The transcriptional repressor NrdR offers a binder a chemically mixed site, where nonpolar patches on helices lie among charged side chains and loops with exposed backbone groups. The problem is to cover the greasy surface without leaving polar groups buried and unpaired.

Target sequence: MHCPFCNAADSKVIDSRLAAEGCQIRRRRECISCGERFTTFESYEVVMPRVIKSNGKNEPFDEAKLRRSLMHALQKRPVTQEQIEAVLSDIQLKIRRLGERDVKSRMIGEIVMQALFALDHVAYVRFASVYQDFQDVEAFRRQIEQMQQREQECEKHDV

The starting design was a 70-residue minibinder with two helices joined by a long loop: GREELRYLIRLTERAIEELPQLEEEVIRMYLGKDNDYYEPFSVERLRKAYRIFDRYYRELLAEYERELAQ

Modelled complex:
């Protein structure tokens, strides 16, 4: 942290307190070089990981791409805009919680499928059929059977 | 059971009904050179999905007809 008075690189912390209802740390600092005192604030920043595409390319996370994908799967489904926004936020939270700097697009697709399963089964089926690139009807039939089994088990663990 | 088959038939019908319009939207995106979503929608995958849905739907209908004949 450069000193605002003399631009020296180093300062020492002489006091620290929580501020802004625990969302910030307010620190009192003293410049090692000039002795002037100043206050700094620390707050968190939540950054989305980068995305590793199926072609090997790496790109920044783009919320607009995720939103368009959801809107395509949810086309003409009885889902409110509020529900869509909540699902978008939940998906992004789950991606951040992976704790990785880079996330494969396949992992994001799996998170989206789980979110759609809870939201609208038609949208889930549309997305899964394209995303998983089923090669034949039997592979697709097995996915539908798993969906029905998951619905029964969701009563035990899903809120 | 018959109720499960009716549900799956309805589910599959609703999944199919918007696929042609979705294909048109994906084709327009290819012309815009933005063809790689996080859920990798592509014209090729959409067409394959449609064929699989159509075949699954026909199998469900055949199974339902056999149930009604009992």
């Amino acid at each position: 942290m450069h000193c605002p008075f003399c631009n020296a690189a180093d300062s020492k912390v002489i006091d620290s307190r929580l501020a802004a209802e625990g969302c910030q740390i307010r620190r009192r600092r003293e410049c090692i070089s000039c002795g002037e005192r100043f206050t700094t604030f620390e707050s968190y920043e939540v950054v989305m990981p980068r995305v590793i595409k199926s072609n090997g390319k790496n790109e920044p996370f783009d919320e607009a791409k995720l939103r368009r994908s959801l809107m395509h799967a949810l086309q003409k489904r009885p889902v409110t805009q509020e529900q869509i926004e909540a699902v978008l936020s939940d998906i992004q939270l789950k991606i951040r919680r992976l704790g990785e700097r880079d996330v494969k697009s396949r992992m994001i697709g799996e998170i989206v499928m789980q979110a759609l399963f809870a939201l609208d089964h038609v949208a889930y089926v549309r997305f899964a059929s394209v995303y998983q690139d089923f090669q034949d009807v039997e592979a697709f039939r097995r996915q539908i059977e798993q969906m029905q089994q998951r619905e029964q088990e969701c009563e035990k663990h899903d809120v | 059971g018959r109720e499960e088959l009716r549900y799956l038939i309805r589910l599959t019908e609703r999944a199919i009904e918007e696929l042609p319009q979705l294909e048109e939207e994906v084709i327009r995106m290819y012309l815009g050179k933005d063809n790689d979503y996080y859920e990798p929608f592509s014209v090729e995958r959409l067409r394959k999905a449609y064929r699989i849905f159509d075949r699954y739907y026909r199998e469900l209908l055949a199974e339902y007809e056999r149930e009604l004949a009992q």

All structures and changes in binding described here came from computation, not experiment. Each candidate was made from the best design so far, called the baseline, and compared with it.

## Y37F + A49N

Together, Y37F + A49N were predicted to stabilize the complex greatly. In the binder's loop, Tyr37 had touched only the target's Lys65, whereas Phe37 also reached Leu66, Ser69, Ile108, Val112, Phe127 and Tyr131, a largely nonpolar pocket that plausibly suits a ring without a hydroxyl.

On the second helix, Ala49 had rested against the target's Ser129. Asn49, whose amide can both donate and accept hydrogen bonds, bonded to the target backbone at Ser129, Gln132 and Phe134. The binder also shifted, gaining a salt bridge from its Glu25 to the target's Arg126 while losing contacts with the target's His121 and Gln148. Neither substitution could be credited alone, and both entered the baseline.

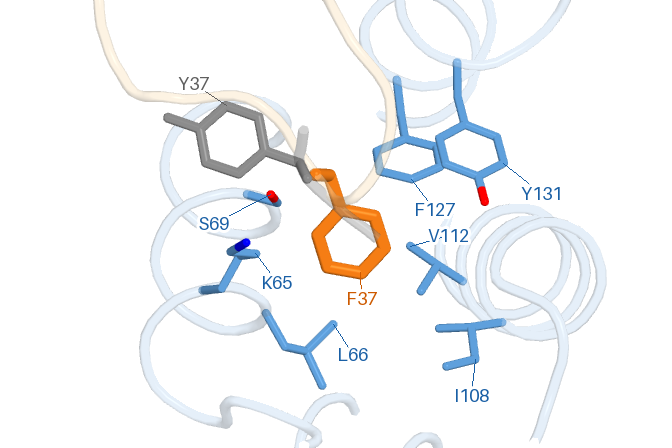
Y37F is shown with the old side chain in gray, the new in orange, and target residues including Leu66, Phe127 and Tyr131 in blue. Throughout, dashed lines are the polar contacts of just the one model drawn; only those that persist from model to model count as bonds in the text.

## Y50E

Y50E made the design far less likely to bind, by the model. Tyr50, on the second helix, had lain against the target's Ser129 and hydrogen-bonded to it. The candidate could not be placed reliably, so the cost of exchanging a ring for a charge at the interface is only a possible explanation.

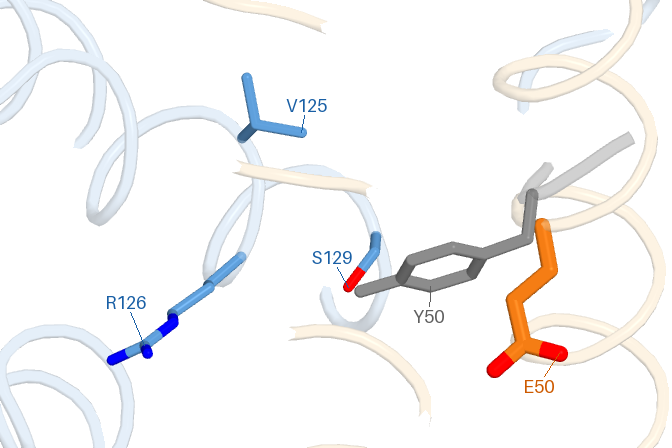
Y50E appears beside the target's Val125, Arg126 and Ser129.

## R45V

R45V left predicted binding about the same and was not kept. On the second helix, Arg45 had hydrogen-bonded to the backbone of the target's Val130 and touched Asp133. Valine retained only the Asp133 contact, suggesting that the hydrogen bond was dispensable.

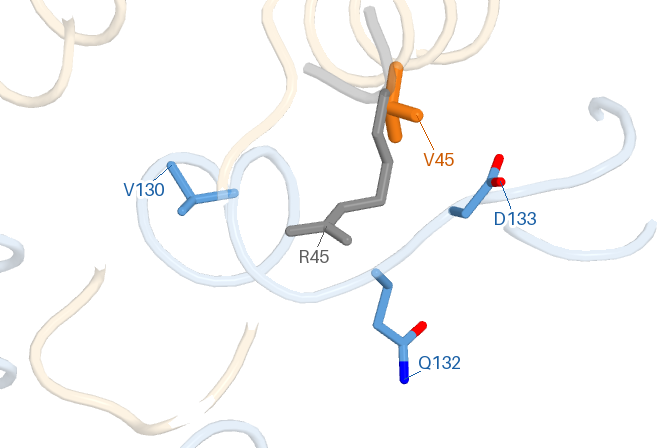
R45V is drawn with the target's Val130, Gln132 and Asp133.

## Y38W + R55V

The predicted effect of Y38W + R55V was neutral, so the baseline stood. The binder's loop residue Tyr38 had touched the target's Val51, Glu59 and Lys65 and bonded to the Asp62 backbone. Tryptophan instead met Lys53, Leu66, Ser105 and Ile108, perhaps an even trade. On the second helix, Val55 preserved arginine's contact with the target's Val137.

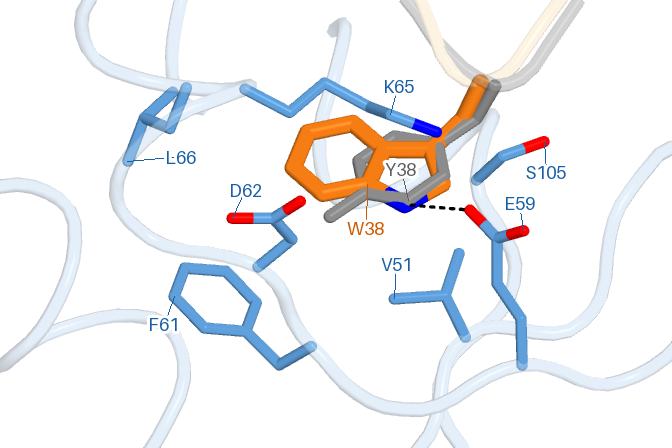
Y38W sits among target residues including Val51, Asp62 and Leu66.

## E25S + N49L

E25S + N49L was expected to hurt badly. Serine removed the charge that paired the first helix with the target's Arg126, and leucine's side chain could not replace Asn49's hydrogen bonds. No dependable arrangement of the complex emerged, and either loss may have been responsible.

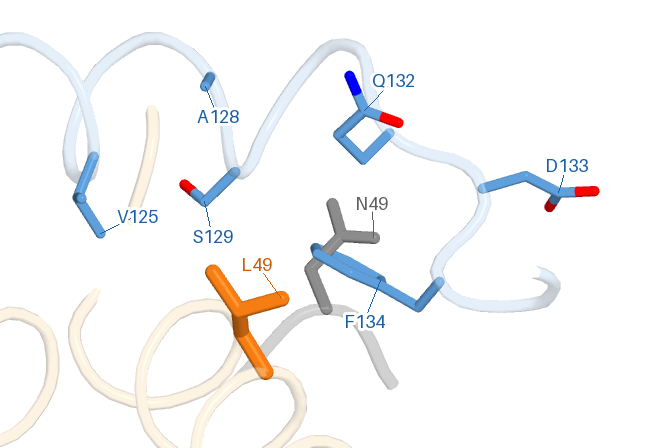
N49L is shown near the target's Ser129, Gln132 and Phe134.

## L31E + F37L

With L31E + F37L, the design was about as likely to bind, by the model, and neither loop substitution was retained. Position 31 made no lasting target contact before or after. Leu37 reached less of the pocket than phenylalanine but still met the target's Leu66, Phe127 and Tyr131, so a smaller nonpolar group may suffice.

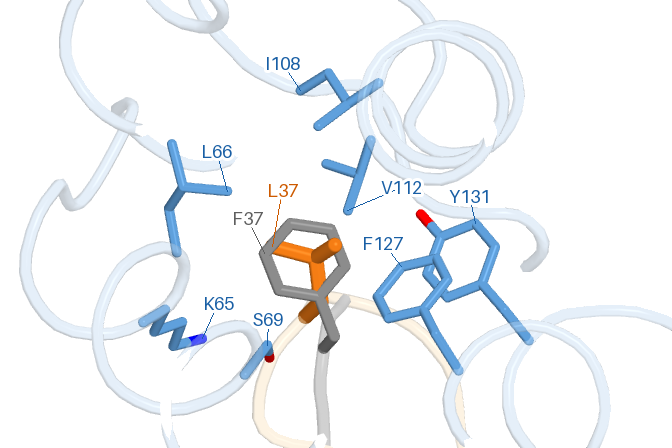
F37L appears with target residues including Leu66, Phe127 and Tyr131.

## A15R

A15R was expected to help, and it joined the baseline. Ala15, on the first helix, had no persistent contact with the target. The longer arginine lay against the target's His121, while the binder's Tyr57 gained both packing and a hydrogen bond with that histidine. The benefit probably came from this added coverage.

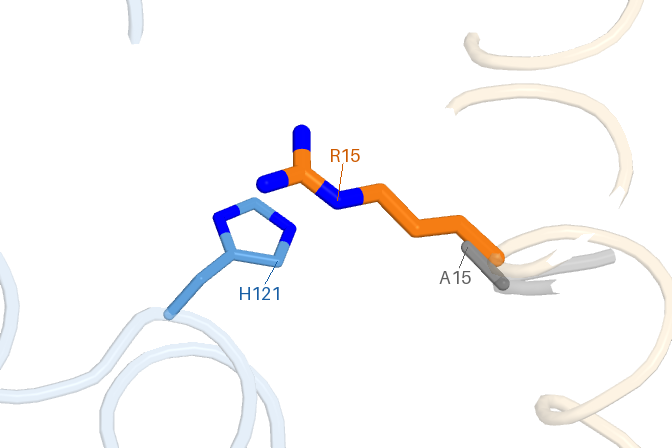
A15R is drawn beside the target's His121.

## R45F

The predicted effect of R45F was negative. Phenylalanine touched the target's Val130, Gln132 and Asp133 but lacked arginine's hydrogen bond, and the binder's loop lost contacts elsewhere. Since valine had given up the same bond harmlessly, the bulky ring was the likelier cause.

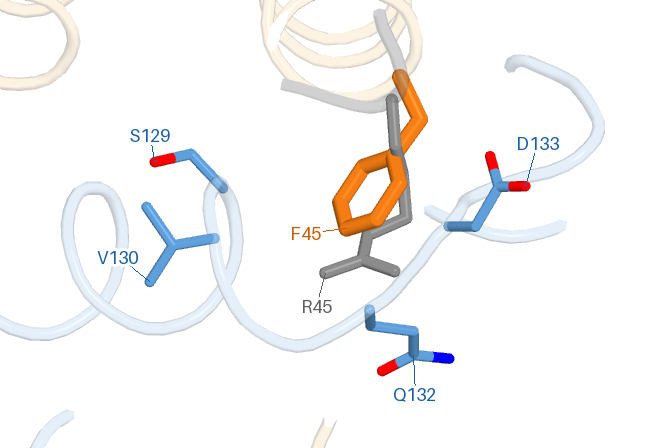
R45F is shown with the target's Ser129, Val130, Gln132 and Asp133.

## M29A

M29A made no appreciable difference to predicted binding and was set aside. Met29, on the first helix, had leaned on the target's His72 and Gln75, whereas alanine only grazed His72. That packing apparently contributed little.

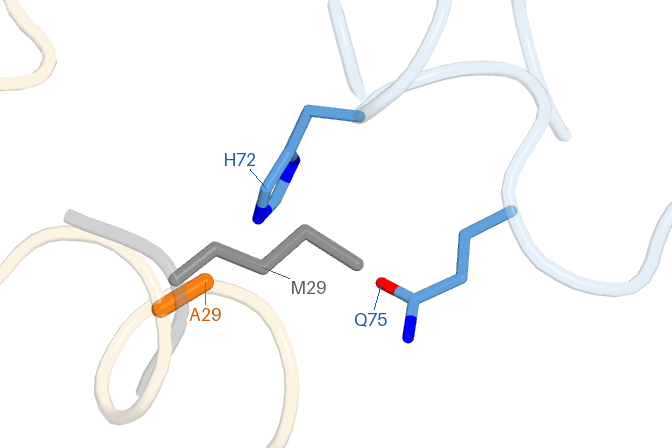
M29A appears next to the target's His72 and Gln75.

## I52L

I52L was expected neither to help nor to hurt, so isoleucine stayed. At this second-helix position, both isomers fitted against the target's Phe134, Asp136 and Val137, suggesting tolerance for different branching at the same size.

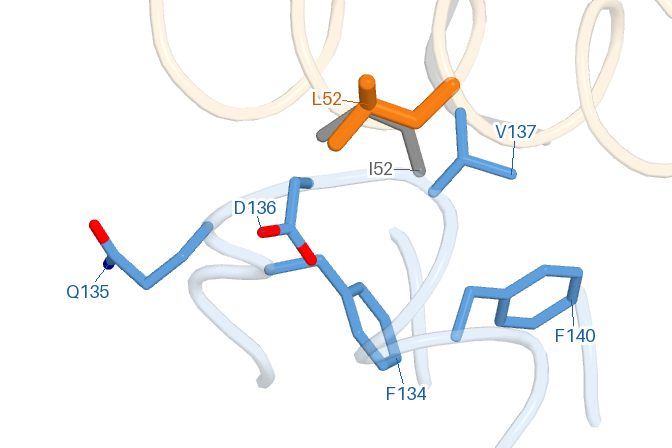
I52L is drawn with target residues including Phe134, Asp136 and Val137.

## N49H

N49H was predicted to destabilize the complex. Histidine kept asparagine's hydrogen bonds to the target backbone and added packing against Ser129, Asp133 and Phe134, although the binder's Glu39 lost its packing on the target's Ser54. These contacts do not readily explain the decline.

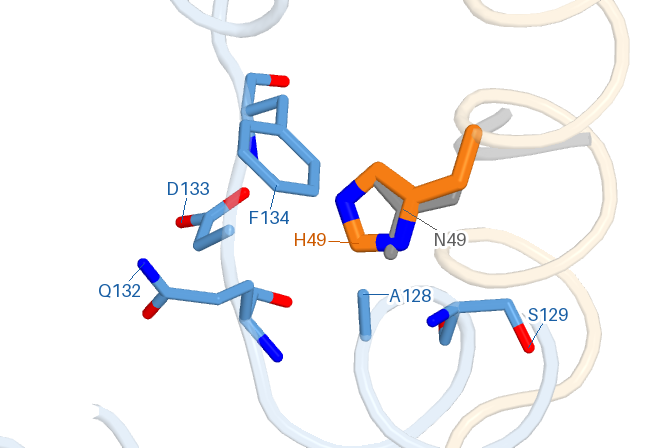
N49H is shown beside the target's Ser129, Gln132, Asp133 and Phe134.

## E59D

Modelled stability was essentially unchanged by E59D, which was not adopted. Glu59, on the second helix, had formed a salt bridge with the target's Arg141, while the shorter aspartate merely brushed Val137. Competition from water may have made that ion pair worth little.

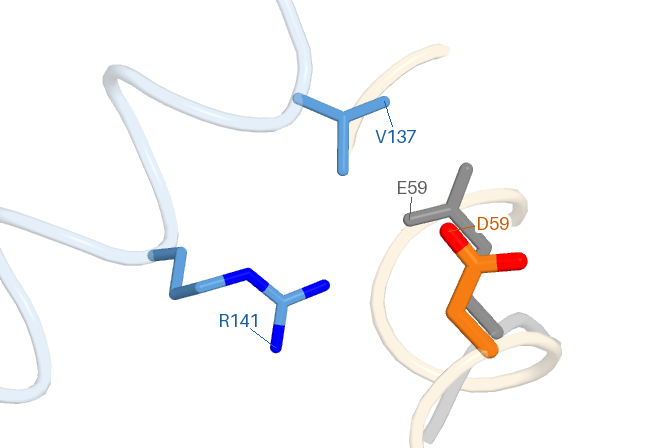
E59D appears with the target's Val137 and Arg141.

## E25W + Y50K

By the model, E25W + Y50K was less likely to bind. Trp25 lay against the target's Arg126 in place of a salt bridge, and Lys50 gave up tyrosine's packing and hydrogen bond with the target's Ser129. Either change could account for the result, though Y50E had also pointed to a preference for tyrosine.

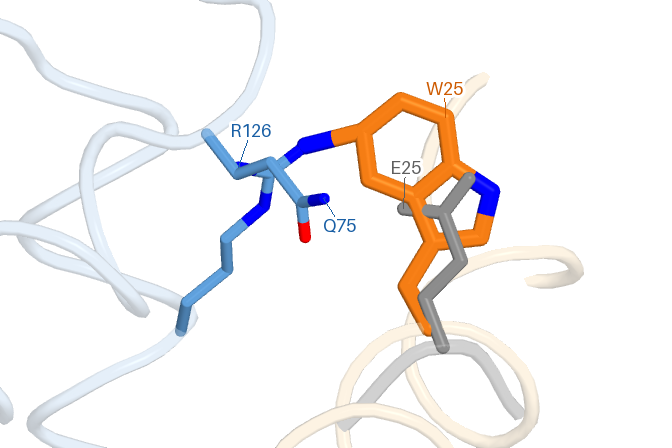
E25W is drawn near the target's Gln75 and Arg126.

## Y38F + F53Y

Y38F + F53Y had a negative predicted effect. Lacking the hydroxyl, Phe38 lost the bond to the target's Asp62 backbone and moved toward Ile108, Phe127 and Tyr131, possibly competing with the binder's Phe37, whose contacts shifted. On the second helix, Tyr53 kept phenylalanine's packing and added hydrogen bonds to the target backbone at Val125 and Ser129. The two effects could not be separated.

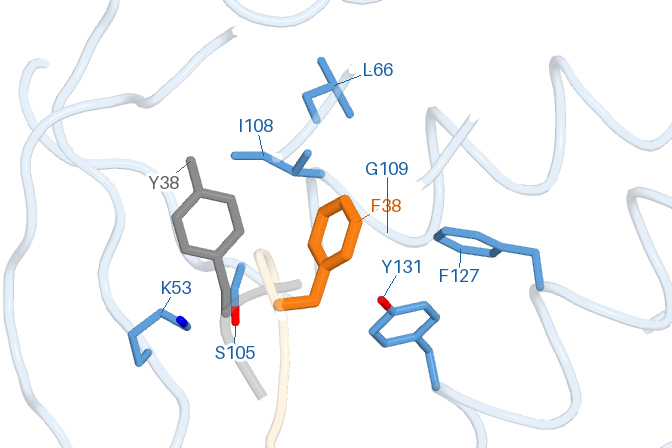
Y38F sits among target residues including Ile108, Phe127 and Tyr131.

## F53D

F53D was predicted to destabilize the complex severely. The binder's Phe53 had spanned the target's Val125, Ser129, Phe134 and Phe140, but aspartate reached only Phe140. A short, charged side chain seemed a poor match for this mostly hydrophobic patch.

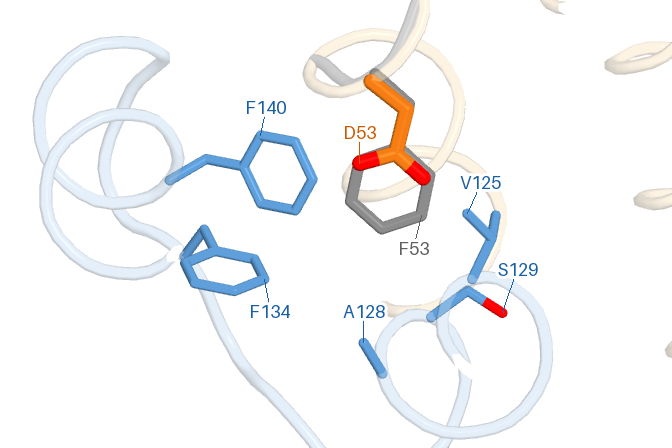
F53D is shown with the target's Val125, Phe134 and Phe140.

## E18R + N49S

The pair E18R + N49S was expected to hurt. On the first helix, Glu18 had only skimmed the target's Val122, and arginine brought a like charge near the target's Arg77. Ser49 scarcely reached the residues whose backbone asparagine had bonded. Repulsion, lost hydrogen bonds or both may have been responsible.

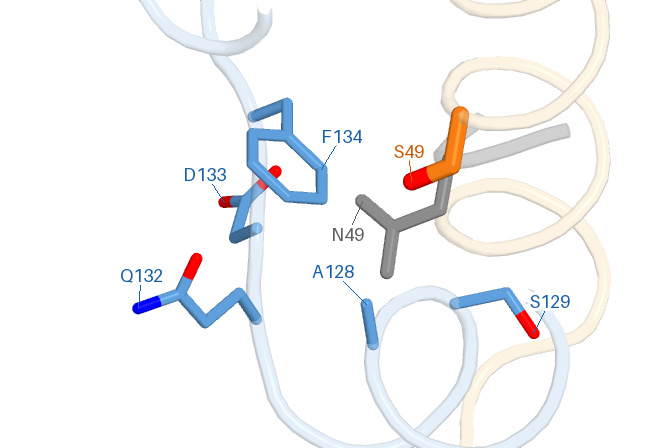
N49S appears near the target's Ser129, Gln132 and Phe134.

## I52F

For I52F, the predicted effect was strongly negative. Phenylalanine kept isoleucine's partners and added the target's Gln135, but the binder's Lys48 lost its hydrogen bond to the target's Phe134 backbone, and some binder loop contacts disappeared. Given that leucine was tolerated, the ring was probably too large.

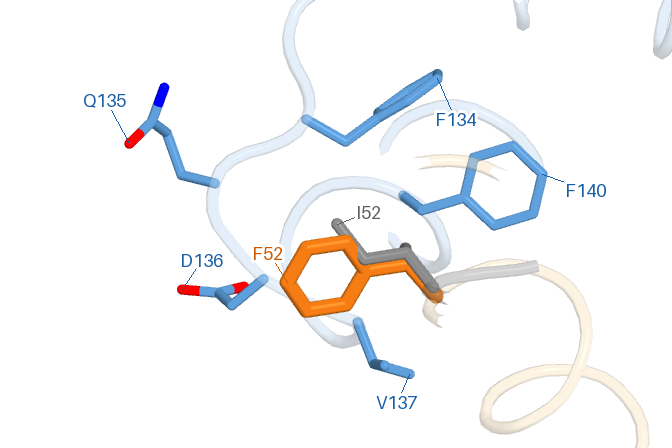
I52F is drawn with target residues including Phe134, Gln135 and Val137.

## F53N

F53N left the design much less likely to bind, by the model. Of phenylalanine's partners, asparagine retained only the target's Phe140. Because this neutral residue fared poorly just as aspartate had, lost nonpolar packing explains both results better than charge alone.

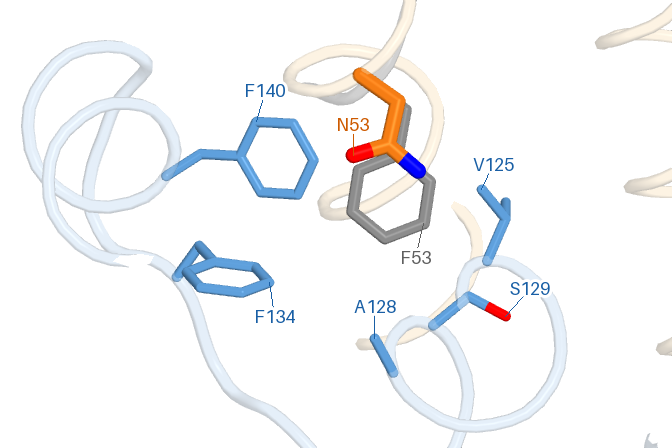
F53N is shown beside the target's Val125, Phe134 and Phe140.

## What the predictions favored

The best design carried A15R + Y37F + A49N and was predicted to be far more likely to bind than the start.

Final sequence: GREELRYLIRLTERRIEELPQLEEEVIRMYLGKDNDFYEPFSVERLRKNYRIFDRYYRELLAEYERELAQ

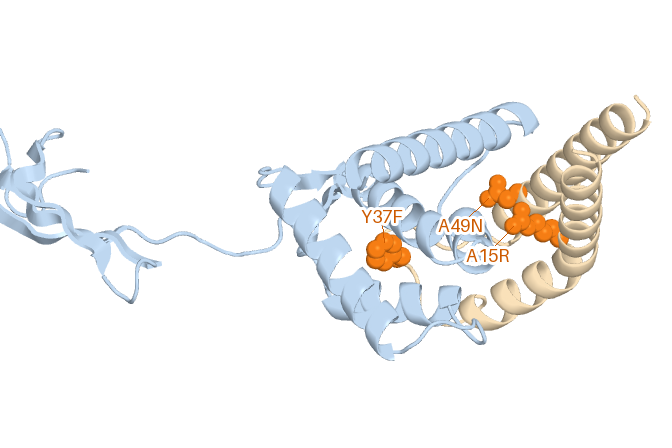
The whole final complex is shown with the target in pale blue, the binder in pale orange, and side chains that differ from the start as orange spheres.

The predictions favored a binder with nonpolar side chains sized to the target's patches: phenylalanine at 53, isoleucine or leucine at 52, and phenylalanine, or perhaps leucine, at 37. Among polar contacts, they favored Asn49 facing the target backbone, Tyr50 against the target's Ser129, and Arg15 reaching the target's His121. Support for the binder's Glu25 and Tyr38 was less direct, since neither was changed alone.

Binder positions 29, 45 and 59 accepted smaller side chains with little predicted change. The choices to avoid, by the model, were short polar residues at 53, glutamate at 50, histidine at 49, and bulky rings at 45 or 52, even where they touched more of the target.